Changing a nanobody against a fungal glutathione peroxidase

An exposed strand edge offers backbone groups for hydrogen bonding, but a binder must also suit the greasy and charged side chains around it. This site, on a glutathione peroxidase from Agaricomycetes, combined such a strand with an N-terminal helix and acidic loops. All structures and binding outcomes here were computed predictions, with none measured in an assay.

Target sequence: MSAKDLVEKAIGGHQIAIFSKSYCPYCKRAKQLLKDNYPDATSVIYELDEMGEGSDIQAYLLQKTGQRTVPNVFIGQEHIGGCDDTVKAHSTKAIAPLLK

Starting nanobody: QVQLVESGGGLVQAGDSLTLSCAASGRTSSIYYMGWFRQHPGKEREFVASIFWSDGSTYYADSVKGRFTISRDDVKNMVYLQMNSLKPEDTAVYYCAALLLLAVGKTYYARQYWGQGTQVTVSS

This is the structural model for those sequences.
């Protein structure tokens, strides 16, 4: 599966899609925040450091969103951003409407 | 928790064809896609082709489009790579790969599994 198709199926097929690296503290924080606060949302997590397509996925995400970094978070098919963006979206109550 | 076994590699001449096969066993009900990667000497693995398990959609790297065809037998959990018009640049170790989506509650964790690889050598 090409990086584009893999990313678009992940985003389109789940309420929350997180592109992550397993060793990244910001990725762990974003995953934990979303798990703790939105446990009923369907989620998919890609650990890019553990995938052969990881670099290609990250390159596609940069092309799609302008964001090179992880975590790269999508909710309700909307690009939220990184860890700080996810924390802000949660604290401003912007996440729950995207899950409906 | 899948085991992938490749077969069909070998030495061929430029312009020849070759078919690779990969058999999956174990937790095959969680397969999201199967496909092929290759690793040229001294390089990182690169994507070659894949087939999405739910609808059979196929995907190819630009360097192999029109020459390679991926197919599957989803009853036997087999995937095949038909390689036509082979070039010396196609020389690599070819790895079968499976991506599984493993559910814990409502969260799916993507896990990638690899075969041991099969050598394809294309002489000019």
């Amino acid at each position: 599966m090409s990086a584009k198709d893999l990313v678009e199926k992940a985003i389109g097929g789940h309420q929350i899609a997180i592109f992550s690296k397993s060793y990244c503290p910001y990725c762990k924080r974003a995953k934990q925040l979303l798990k703790d606060n939105y446990p009923d949302a369907t989620s998919v997590i890609y650990e890019l450091d553990e995938m052969g397509e990881g670099s290609d996925i990250q390159a596609y995400l940069l092309q799609k969103t302008g964001q090179r970094t992880v975590p790269n978070v999508f909710i309700g098919q909307e690009h939220i951003g990184g860890c700080d963006d996810t924390v802000k979206a949660h604290s401003t109550k912007a996440i729950a409407p995207l899950l409906k | 928790q899948v085991q992938l076994v490749e077969s069909g590699g070998g030495l061929v001449q430029a312009g020849d064809s070759l078919t690779l096969s990969c058999a999956a066993s174990g937790r095959t009900s969680s397969i999201y896609y199967m496909g092929w990667f290759r690793q040229h000497p001294g390089k990182e693995r690169e994507f070659v082709a894949s087939i999405f398990w739910s609808d059979g959609s196929t995907y190819y790297a630009d360097s192999v489009k029109g020459r390679f065809t991926i197919s599957r037998d989803d009853v036997k959990n087999m995937v095949y790579l038909q390689m036509n018009s082979l070039k010396p640049e196609d020389t690599a170790v070819y790895y079968c790969a499976a991506l599984l989506l493993l559910a814990v509650g409502k969260t799916y964790y993507a896990r990638q599994y690899w075969g041991q690889g099969t050598q394809v050598t294309v002489s000019s």

Numbering ran sequentially along each chain, without an antibody scheme. Every changed residue belonged to the binder, and the partners it touched belonged to the target. Each mutant was built on, and compared with, the best design so far.

The first mutant changed phenylalanine 52 to tyrosine, leucine 101 to proline and lysine 106 to phenylalanine. Phe52 had packed against target Met1 and Lys9, Leu101 had grazed Val44 and Tyr46, and Lys106 had touched Asp40 and Thr42 while bonding backbone to backbone with Ser43. Interaction was predicted to be strongly disfavoured. No reliable pose emerged; proline may have distorted CDR3, but no change was isolated.

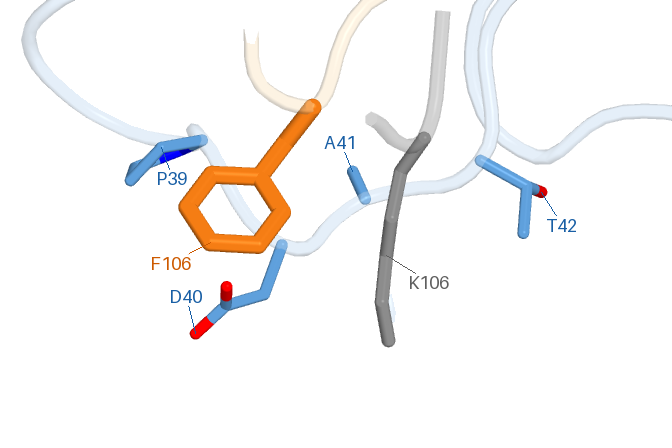
Lysine 106 to phenylalanine beside target Asp40 and Thr42, with the old side chain gray, the new one orange and target residues blue. These views use one predicted model apiece and draw its polar contacts as dashes; only those that persist from model to model count as bonds in the text.

Leucine 99, which lay against target Tyr46 and Met51, was changed to threonine. The modelled binder outperformed the best design so far and replaced it. Thr99 only brushed Met51, while binder Tyr33 gained packing against target Glu53. The smaller side chain perhaps let that tyrosine settle.

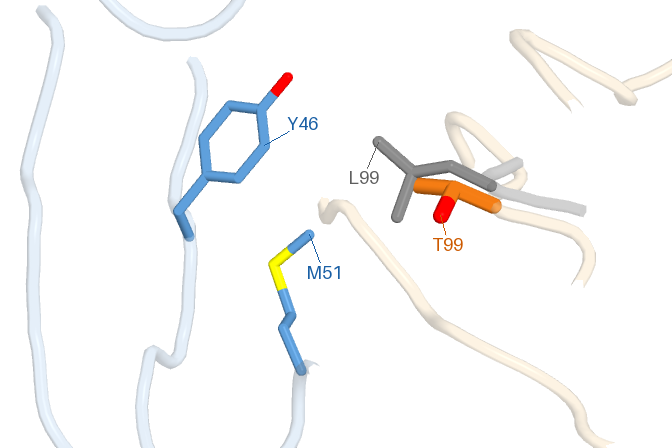
Leucine 99 to threonine, with target Tyr46 and Met51.

Aspartate 55, in CDR2 and without a steady partner, was changed to glutamate. Binding would probably be about the same, and the change was not kept. The longer side chain formed a salt bridge with target Lys9, but water may have competed enough to cancel the benefit.

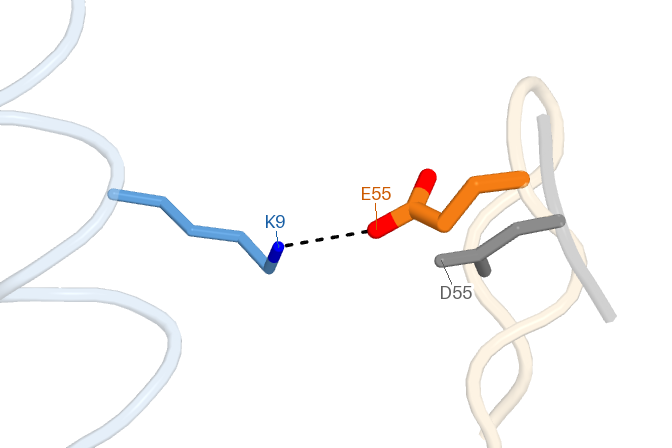
Aspartate 55 to glutamate, with target Lys9.

Phenylalanine 52 to methionine, tyrosine 59 to histidine and arginine 111 to tyrosine came together. Phe52 had rested on target Lys9, Tyr59 had covered Met1 and Asp5 and hydrogen-bonded to the latter, and Arg111 had skimmed Glu50. Predicted interaction was heavily disfavoured. The mutant had no dependable pose, possibly because both rings facing the helix were replaced.

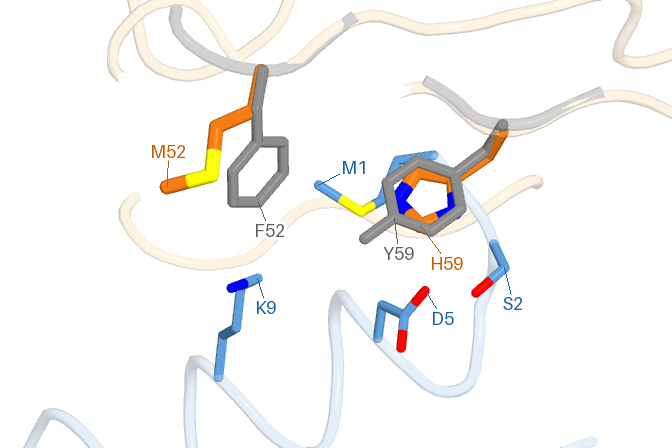
Tyrosine 59 to histidine and phenylalanine 52 to methionine, laid onto the earlier pose beside target Met1, Asp5 and Lys9.

Another mutant combined tyrosine 32 to leucine, tyrosine 33 to threonine and aspartate 55 to glutamate. Tyr32 had grazed target Leu6, Lys9 and Tyr46, Tyr33 had packed against Leu6 and Glu53 with a hydrogen bond to Glu53, and Asp55 had been unpartnered. It outperformed the best design so far in the prediction, and all three changes were carried forward. Leu32 and Thr33 touched the target only lightly, while Glu55 paired with Lys9 despite the nearby negative charge of Asp5. Since Glu55 alone had been neutral, the smaller CDR1 residues may have helped the binder seat against the helix.

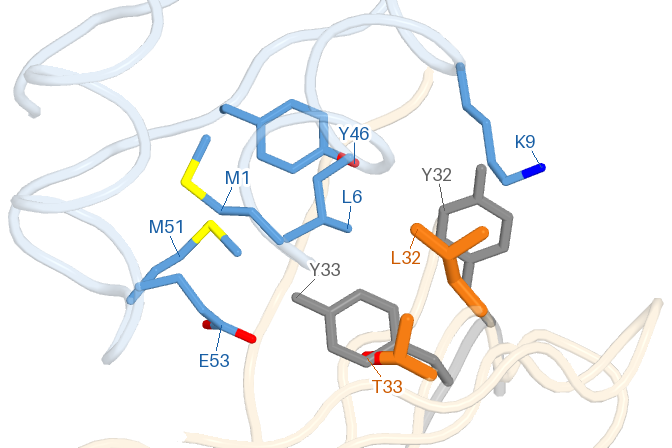
Tyrosine 33 to threonine and tyrosine 32 to leucine, with target Leu6, Lys9, Tyr46 and Glu53.

Next came tyrosine 59 to arginine, threonine 107 to histidine and tyrosine 109 to phenylalanine. Tyr59 had covered target Met1, Ser2 and Asp5, Thr107 had lain against Ser43 and Ile45, and Tyr109 against Ile45. With these changes, binding would probably be severely compromised. His107 hydrogen-bonded to Ser43 and the Pro39 backbone, but Arg59 scarcely reached Ser2 and Phe109 scarcely reached Ile45. The new bonds apparently could not repay the lost packing.

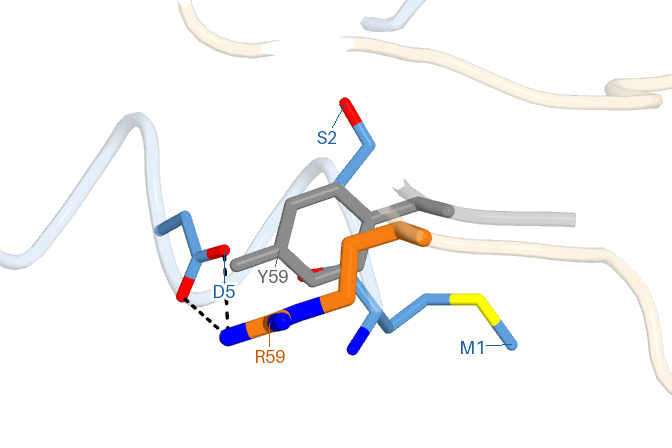
Tyrosine 59 to arginine, with target Met1, Ser2 and Asp5.

Phenylalanine 52 to leucine was paired with tyrosine 109 to glutamine. Phe52 by then spanned target Asp5, Leu6 and Lys9, and Tyr109 covered Ile45. Interaction was predicted to be much less favourable. Leu52 retained only Lys9, and Gln109 merely brushed Ile45 and Glu47, suggesting that neither replaced the broad face of a ring.

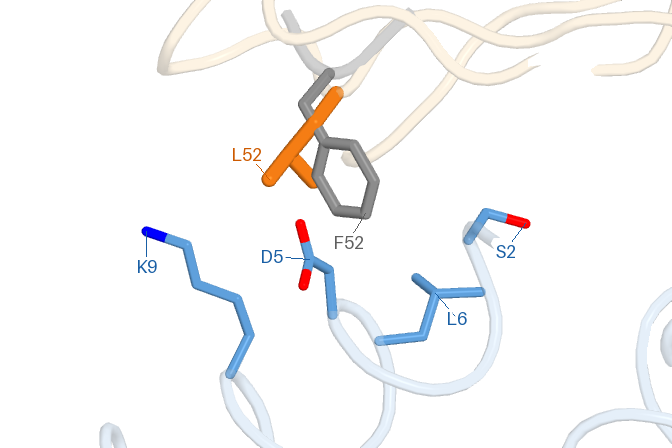
Phenylalanine 52 to leucine, with target Asp5, Leu6 and Lys9.

One mutant joined tyrosine 59 to aspartate, leucine 101 to methionine and tyrosine 108 to serine. Tyr59 had capped the start of the target helix, Leu101 had grazed Val44 and Tyr46, and Tyr108 had packed against His14 and Val44 while its backbone bonded to Ser43 and Ile45. The modelled binder fell far below the best design so far. Met101 packed more closely and Ser108 kept the backbone bonds, but the contacts of position 108 with His14 and position 59 with Asp5 vanished, which probably outweighed the gain.

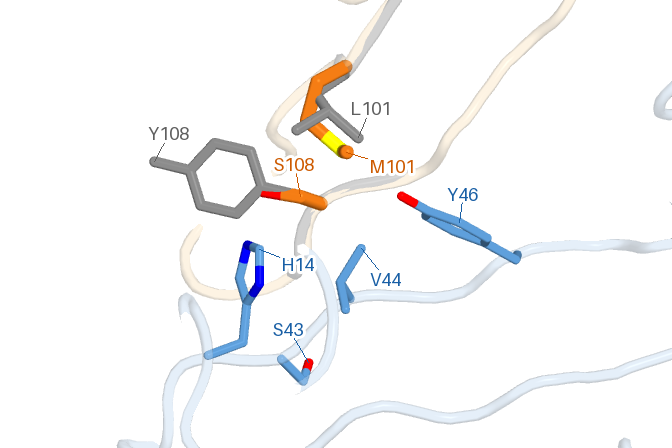
Tyrosine 108 to serine and leucine 101 to methionine, with target His14, Val44 and Tyr46.

Phenylalanine 52 to leucine, tyrosine 59 to threonine and tyrosine 108 to aspartate were then combined. The first two rings had covered the target helix, and the third His14 and Val44. Binding would probably be greatly weakened. Asp108 hydrogen-bonded to His14 and Thr59 to the Ser2 backbone, but Leu52 hardly touched Asp5. Small polar contacts seemed poor substitutes for aromatic surface.

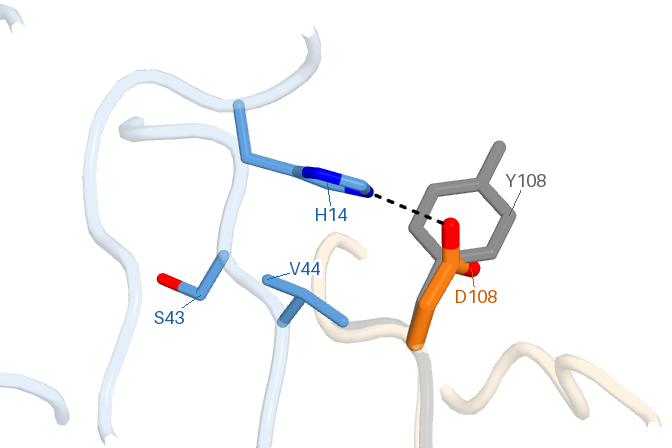
Tyrosine 108 to aspartate, with target His14, Ser43 and Val44.

The next mutant carried tyrosine 59 to phenylalanine, lysine 106 to glutamine and glutamine 112 to tyrosine. Tyr59 had hydrogen-bonded to target Asp5, Lys106 had touched Asp40 and Thr42, and Gln112 had packed against Met51 and bonded to Glu53 and the Gly52 backbone. Predicted interaction was strongly disfavoured. Phe59 kept only Ser2, Gln106 lost Thr42, and Tyr112 kept only Met51. The missing hydrogen bonds plausibly loosened the hold on both helix and loop.

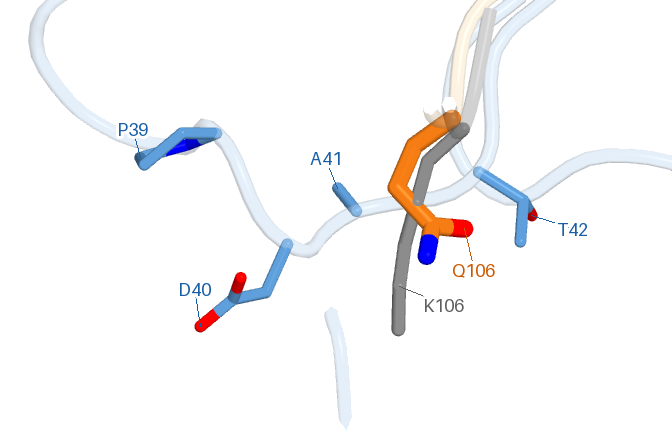
Lysine 106 to glutamine, with target Asp40 and Thr42.

Tyrosine 108, whose backbone paired with target Ser43 and Ile45, was changed to proline alone. The modelled binder badly underperformed the best design so far. It found no credible pose, probably because proline lacks the amide hydrogen needed for strand pairing.

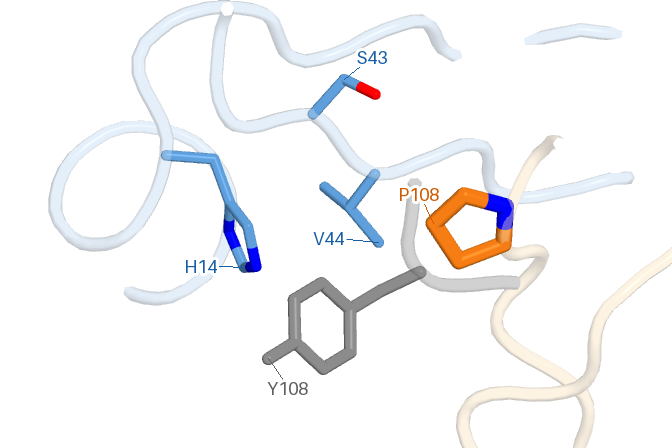
Tyrosine 108 to proline, with target His14, Ser43 and Val44.

Phenylalanine 52 to valine accompanied leucine 101 to tyrosine. Phe52 had lain across the target helix, while Leu101 had skimmed Val44 and Tyr46. Binding would probably be severely compromised. Tyr101 packed against His14, Val44 and Tyr46 and hydrogen-bonded to Tyr46, but Val52 only grazed Asp5 and Lys9. Either lost helix coverage or crowding by the new ring could have been responsible.

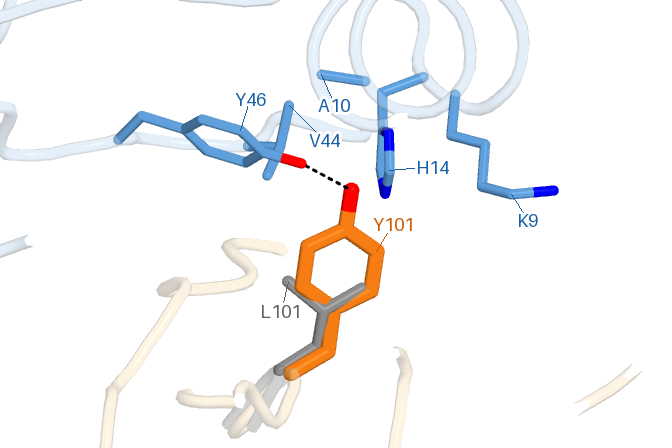
Leucine 101 to tyrosine, with target His14, Val44 and Tyr46.

Serine 54 to arginine was combined with threonine 99 to leucine. Ser54 had no steady partner, and Thr99 had brushed target Met51. Interaction was predicted to be favoured, and both changes were kept. Leu99 packed against Leu6 and Met51, and binder Phe47 reached Glu53, although binder Gln112 lost its bond to that residue. Leucine may have fitted better once the bulky Tyr33 was gone. Arg54 made no steady contact, but its charge could also have contributed.

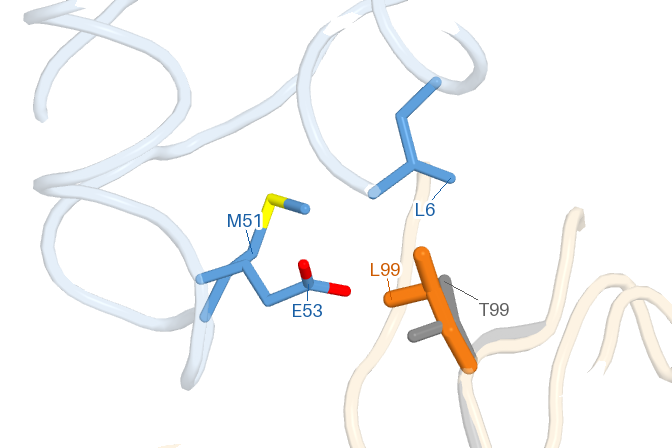
Threonine 99 to leucine, with target Leu6, Met51 and Glu53.

Lysine 106 to isoleucine came with threonine 107 to leucine. Lys106 had touched target Asp40, and Thr107 had rested on Ser43 and Ile45. The modelled binder underperformed the best design so far. Ile106 added packing against Ala41 and Thr42, and Leu107 kept the old partners, so these contacts did not explain the decline. Losing a positive charge near Asp40 may have mattered.

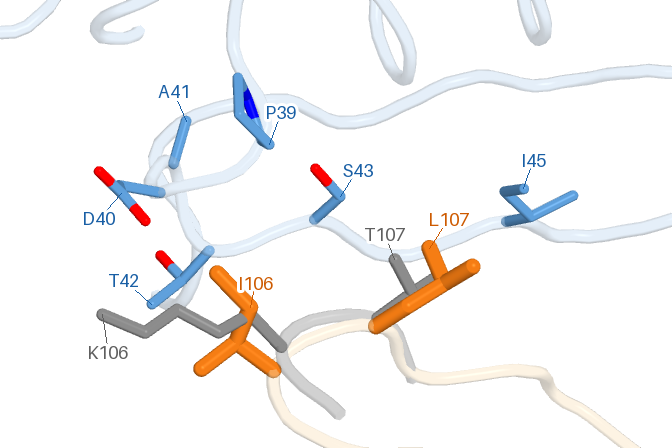
Lysine 106 to isoleucine and threonine 107 to leucine, with target Asp40, Thr42, Ser43 and Ile45.

Phenylalanine 52 to histidine was paired with tyrosine 108 to tryptophan. Phe52 had covered target Asp5, Leu6 and Lys9, and Tyr108 had covered His14 and Val44. Binding would probably be much poorer. Trp108 preserved the strand contacts, whereas His52 touched only Met1 and binder Phe47 and Ser50 lost Ser2. Disturbed helix packing was the likelier cause.

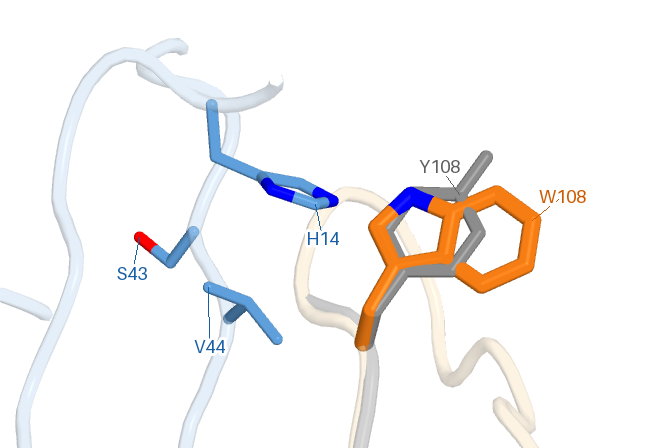
Tyrosine 108 to tryptophan, with target His14, Ser43 and Val44.

Lysine 106 to tyrosine and tyrosine 108 to valine altered residues that had touched target Asp40 and His14, respectively, and paired with the strand. Predicted interaction was disfavoured. The backbone bonds survived and Tyr106 added Thr42, but Val108 no longer reached His14. That gap or the missing lysine charge could have accounted for the loss.

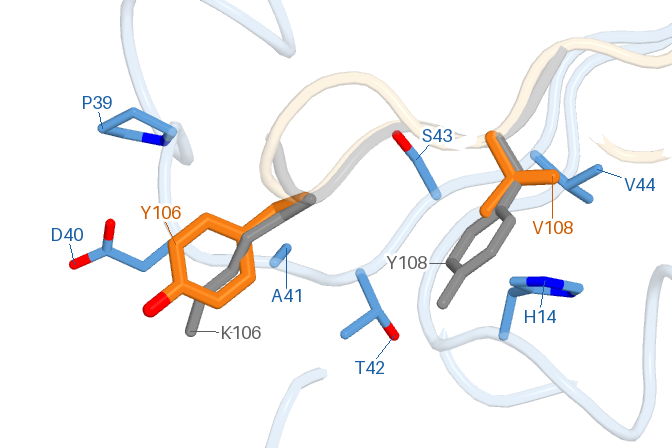
Lysine 106 to tyrosine and tyrosine 108 to valine, with target His14, Asp40, Thr42 and Val44.

Tyrosine 59 to lysine was joined by leucine 99 to isoleucine. Tyr59 had covered target Met1, Ser2 and Asp5, and Leu99 had packed against Leu6 and Met51. The modelled binder trailed the best design so far by a wide margin. Lys59 missed Asp5 despite its opposite charge, and Ile99 only brushed Met51 and Glu53, suggesting a poorer shape fit at both positions.

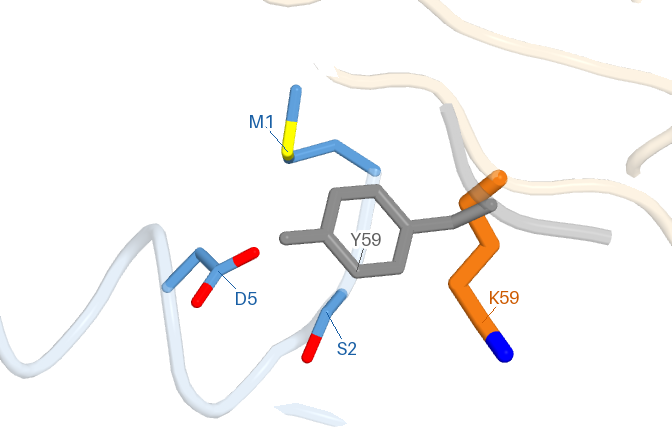
Tyrosine 59 to lysine, with target Met1, Ser2 and Asp5.

Another mutant combined glutamate 55 to valine, tyrosine 108 to leucine and alanine 110 to serine. Glu55 had paired with target Lys9, Tyr108 had covered His14 and Val44, and Ala110 had touched Tyr46 and bonded to the Ile45 backbone. Binding would probably be compromised. Leu108 kept the old partners and Ser110 added a bond to the Glu47 backbone, but Val55 lost contact. The missing salt bridge or the smaller face at 108 may have been the cost.

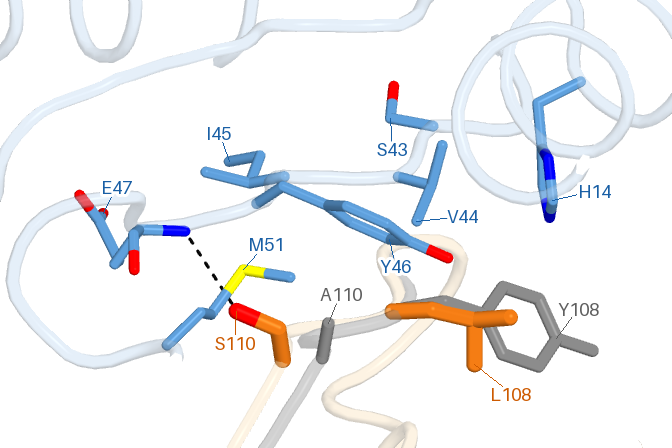
Tyrosine 108 to leucine and alanine 110 to serine, with target His14, Val44, Tyr46 and Glu47.

Leucine 101, in light contact with target Val44 and Tyr46, was changed to arginine alone. Interaction was predicted to be strongly disfavoured. No reliable pose remained, perhaps because a long charged side chain could not be accommodated beside this nonpolar patch.

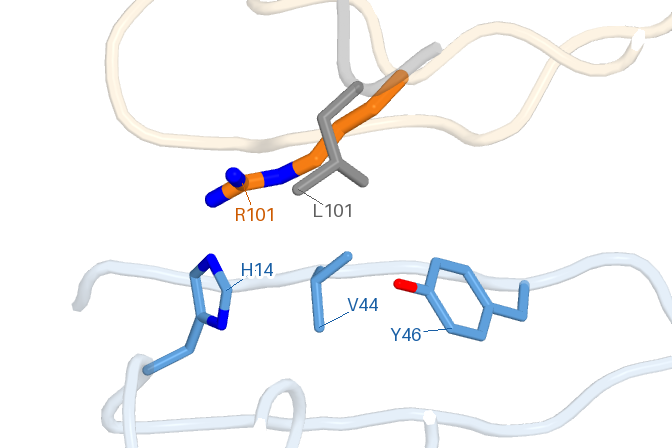
Leucine 101 to arginine, with target His14, Val44 and Tyr46.

The best design overall carried tyrosine 32 to leucine, tyrosine 33 to threonine, serine 54 to arginine and aspartate 55 to glutamate, with Leu99 restored. It was predicted to bind far better than the starting nanobody, and its interface was modelled with confidence.

Final nanobody: QVQLVESGGGLVQAGDSLTLSCAASGRTSSILTMGWFRQHPGKEREFVASIFWREGSTYYADSVKGRFTISRDDVKNMVYLQMNSLKPEDTAVYYCAALLLLAVGKTYYARQYWGQGTQVTVSS

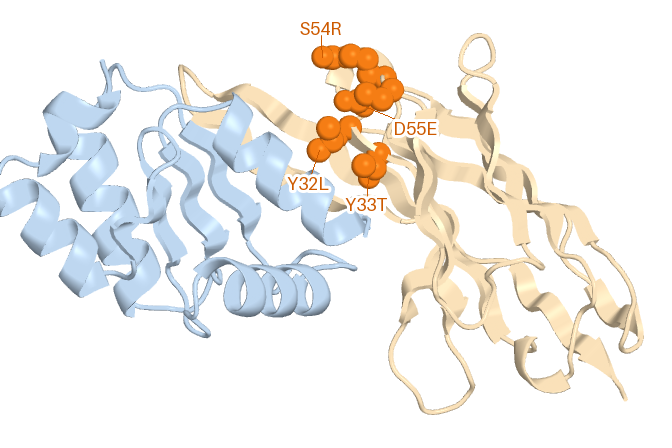
The final complex, with the target pale blue, the binder pale orange and side chains differing from the start as orange spheres.

The predictions favoured a binder that paired with the target strand at Ser43 and Ile45 through the backbones of residues 106, 108 and 110, with Tyr108 over His14 and Val44 and Tyr109 over Ile45. They favoured Phe52 and Tyr59 across the helix, the latter bonding to Asp5. Every mutant replacing either ring fared far worse, though always alongside other changes. Smaller residues at 32 and 33 went well with leucine at 99, between target Leu6 and Met51. Lys106 near Asp40 and Gln112 at the Gly52 backbone appeared worth keeping, while Glu55 opposite Lys9 was compatible but no help alone. The clearest things to avoid were proline at 108 and arginine at 101, and mutants that traded aromatic packing on the helix for new hydrogen bonds were consistently disfavoured.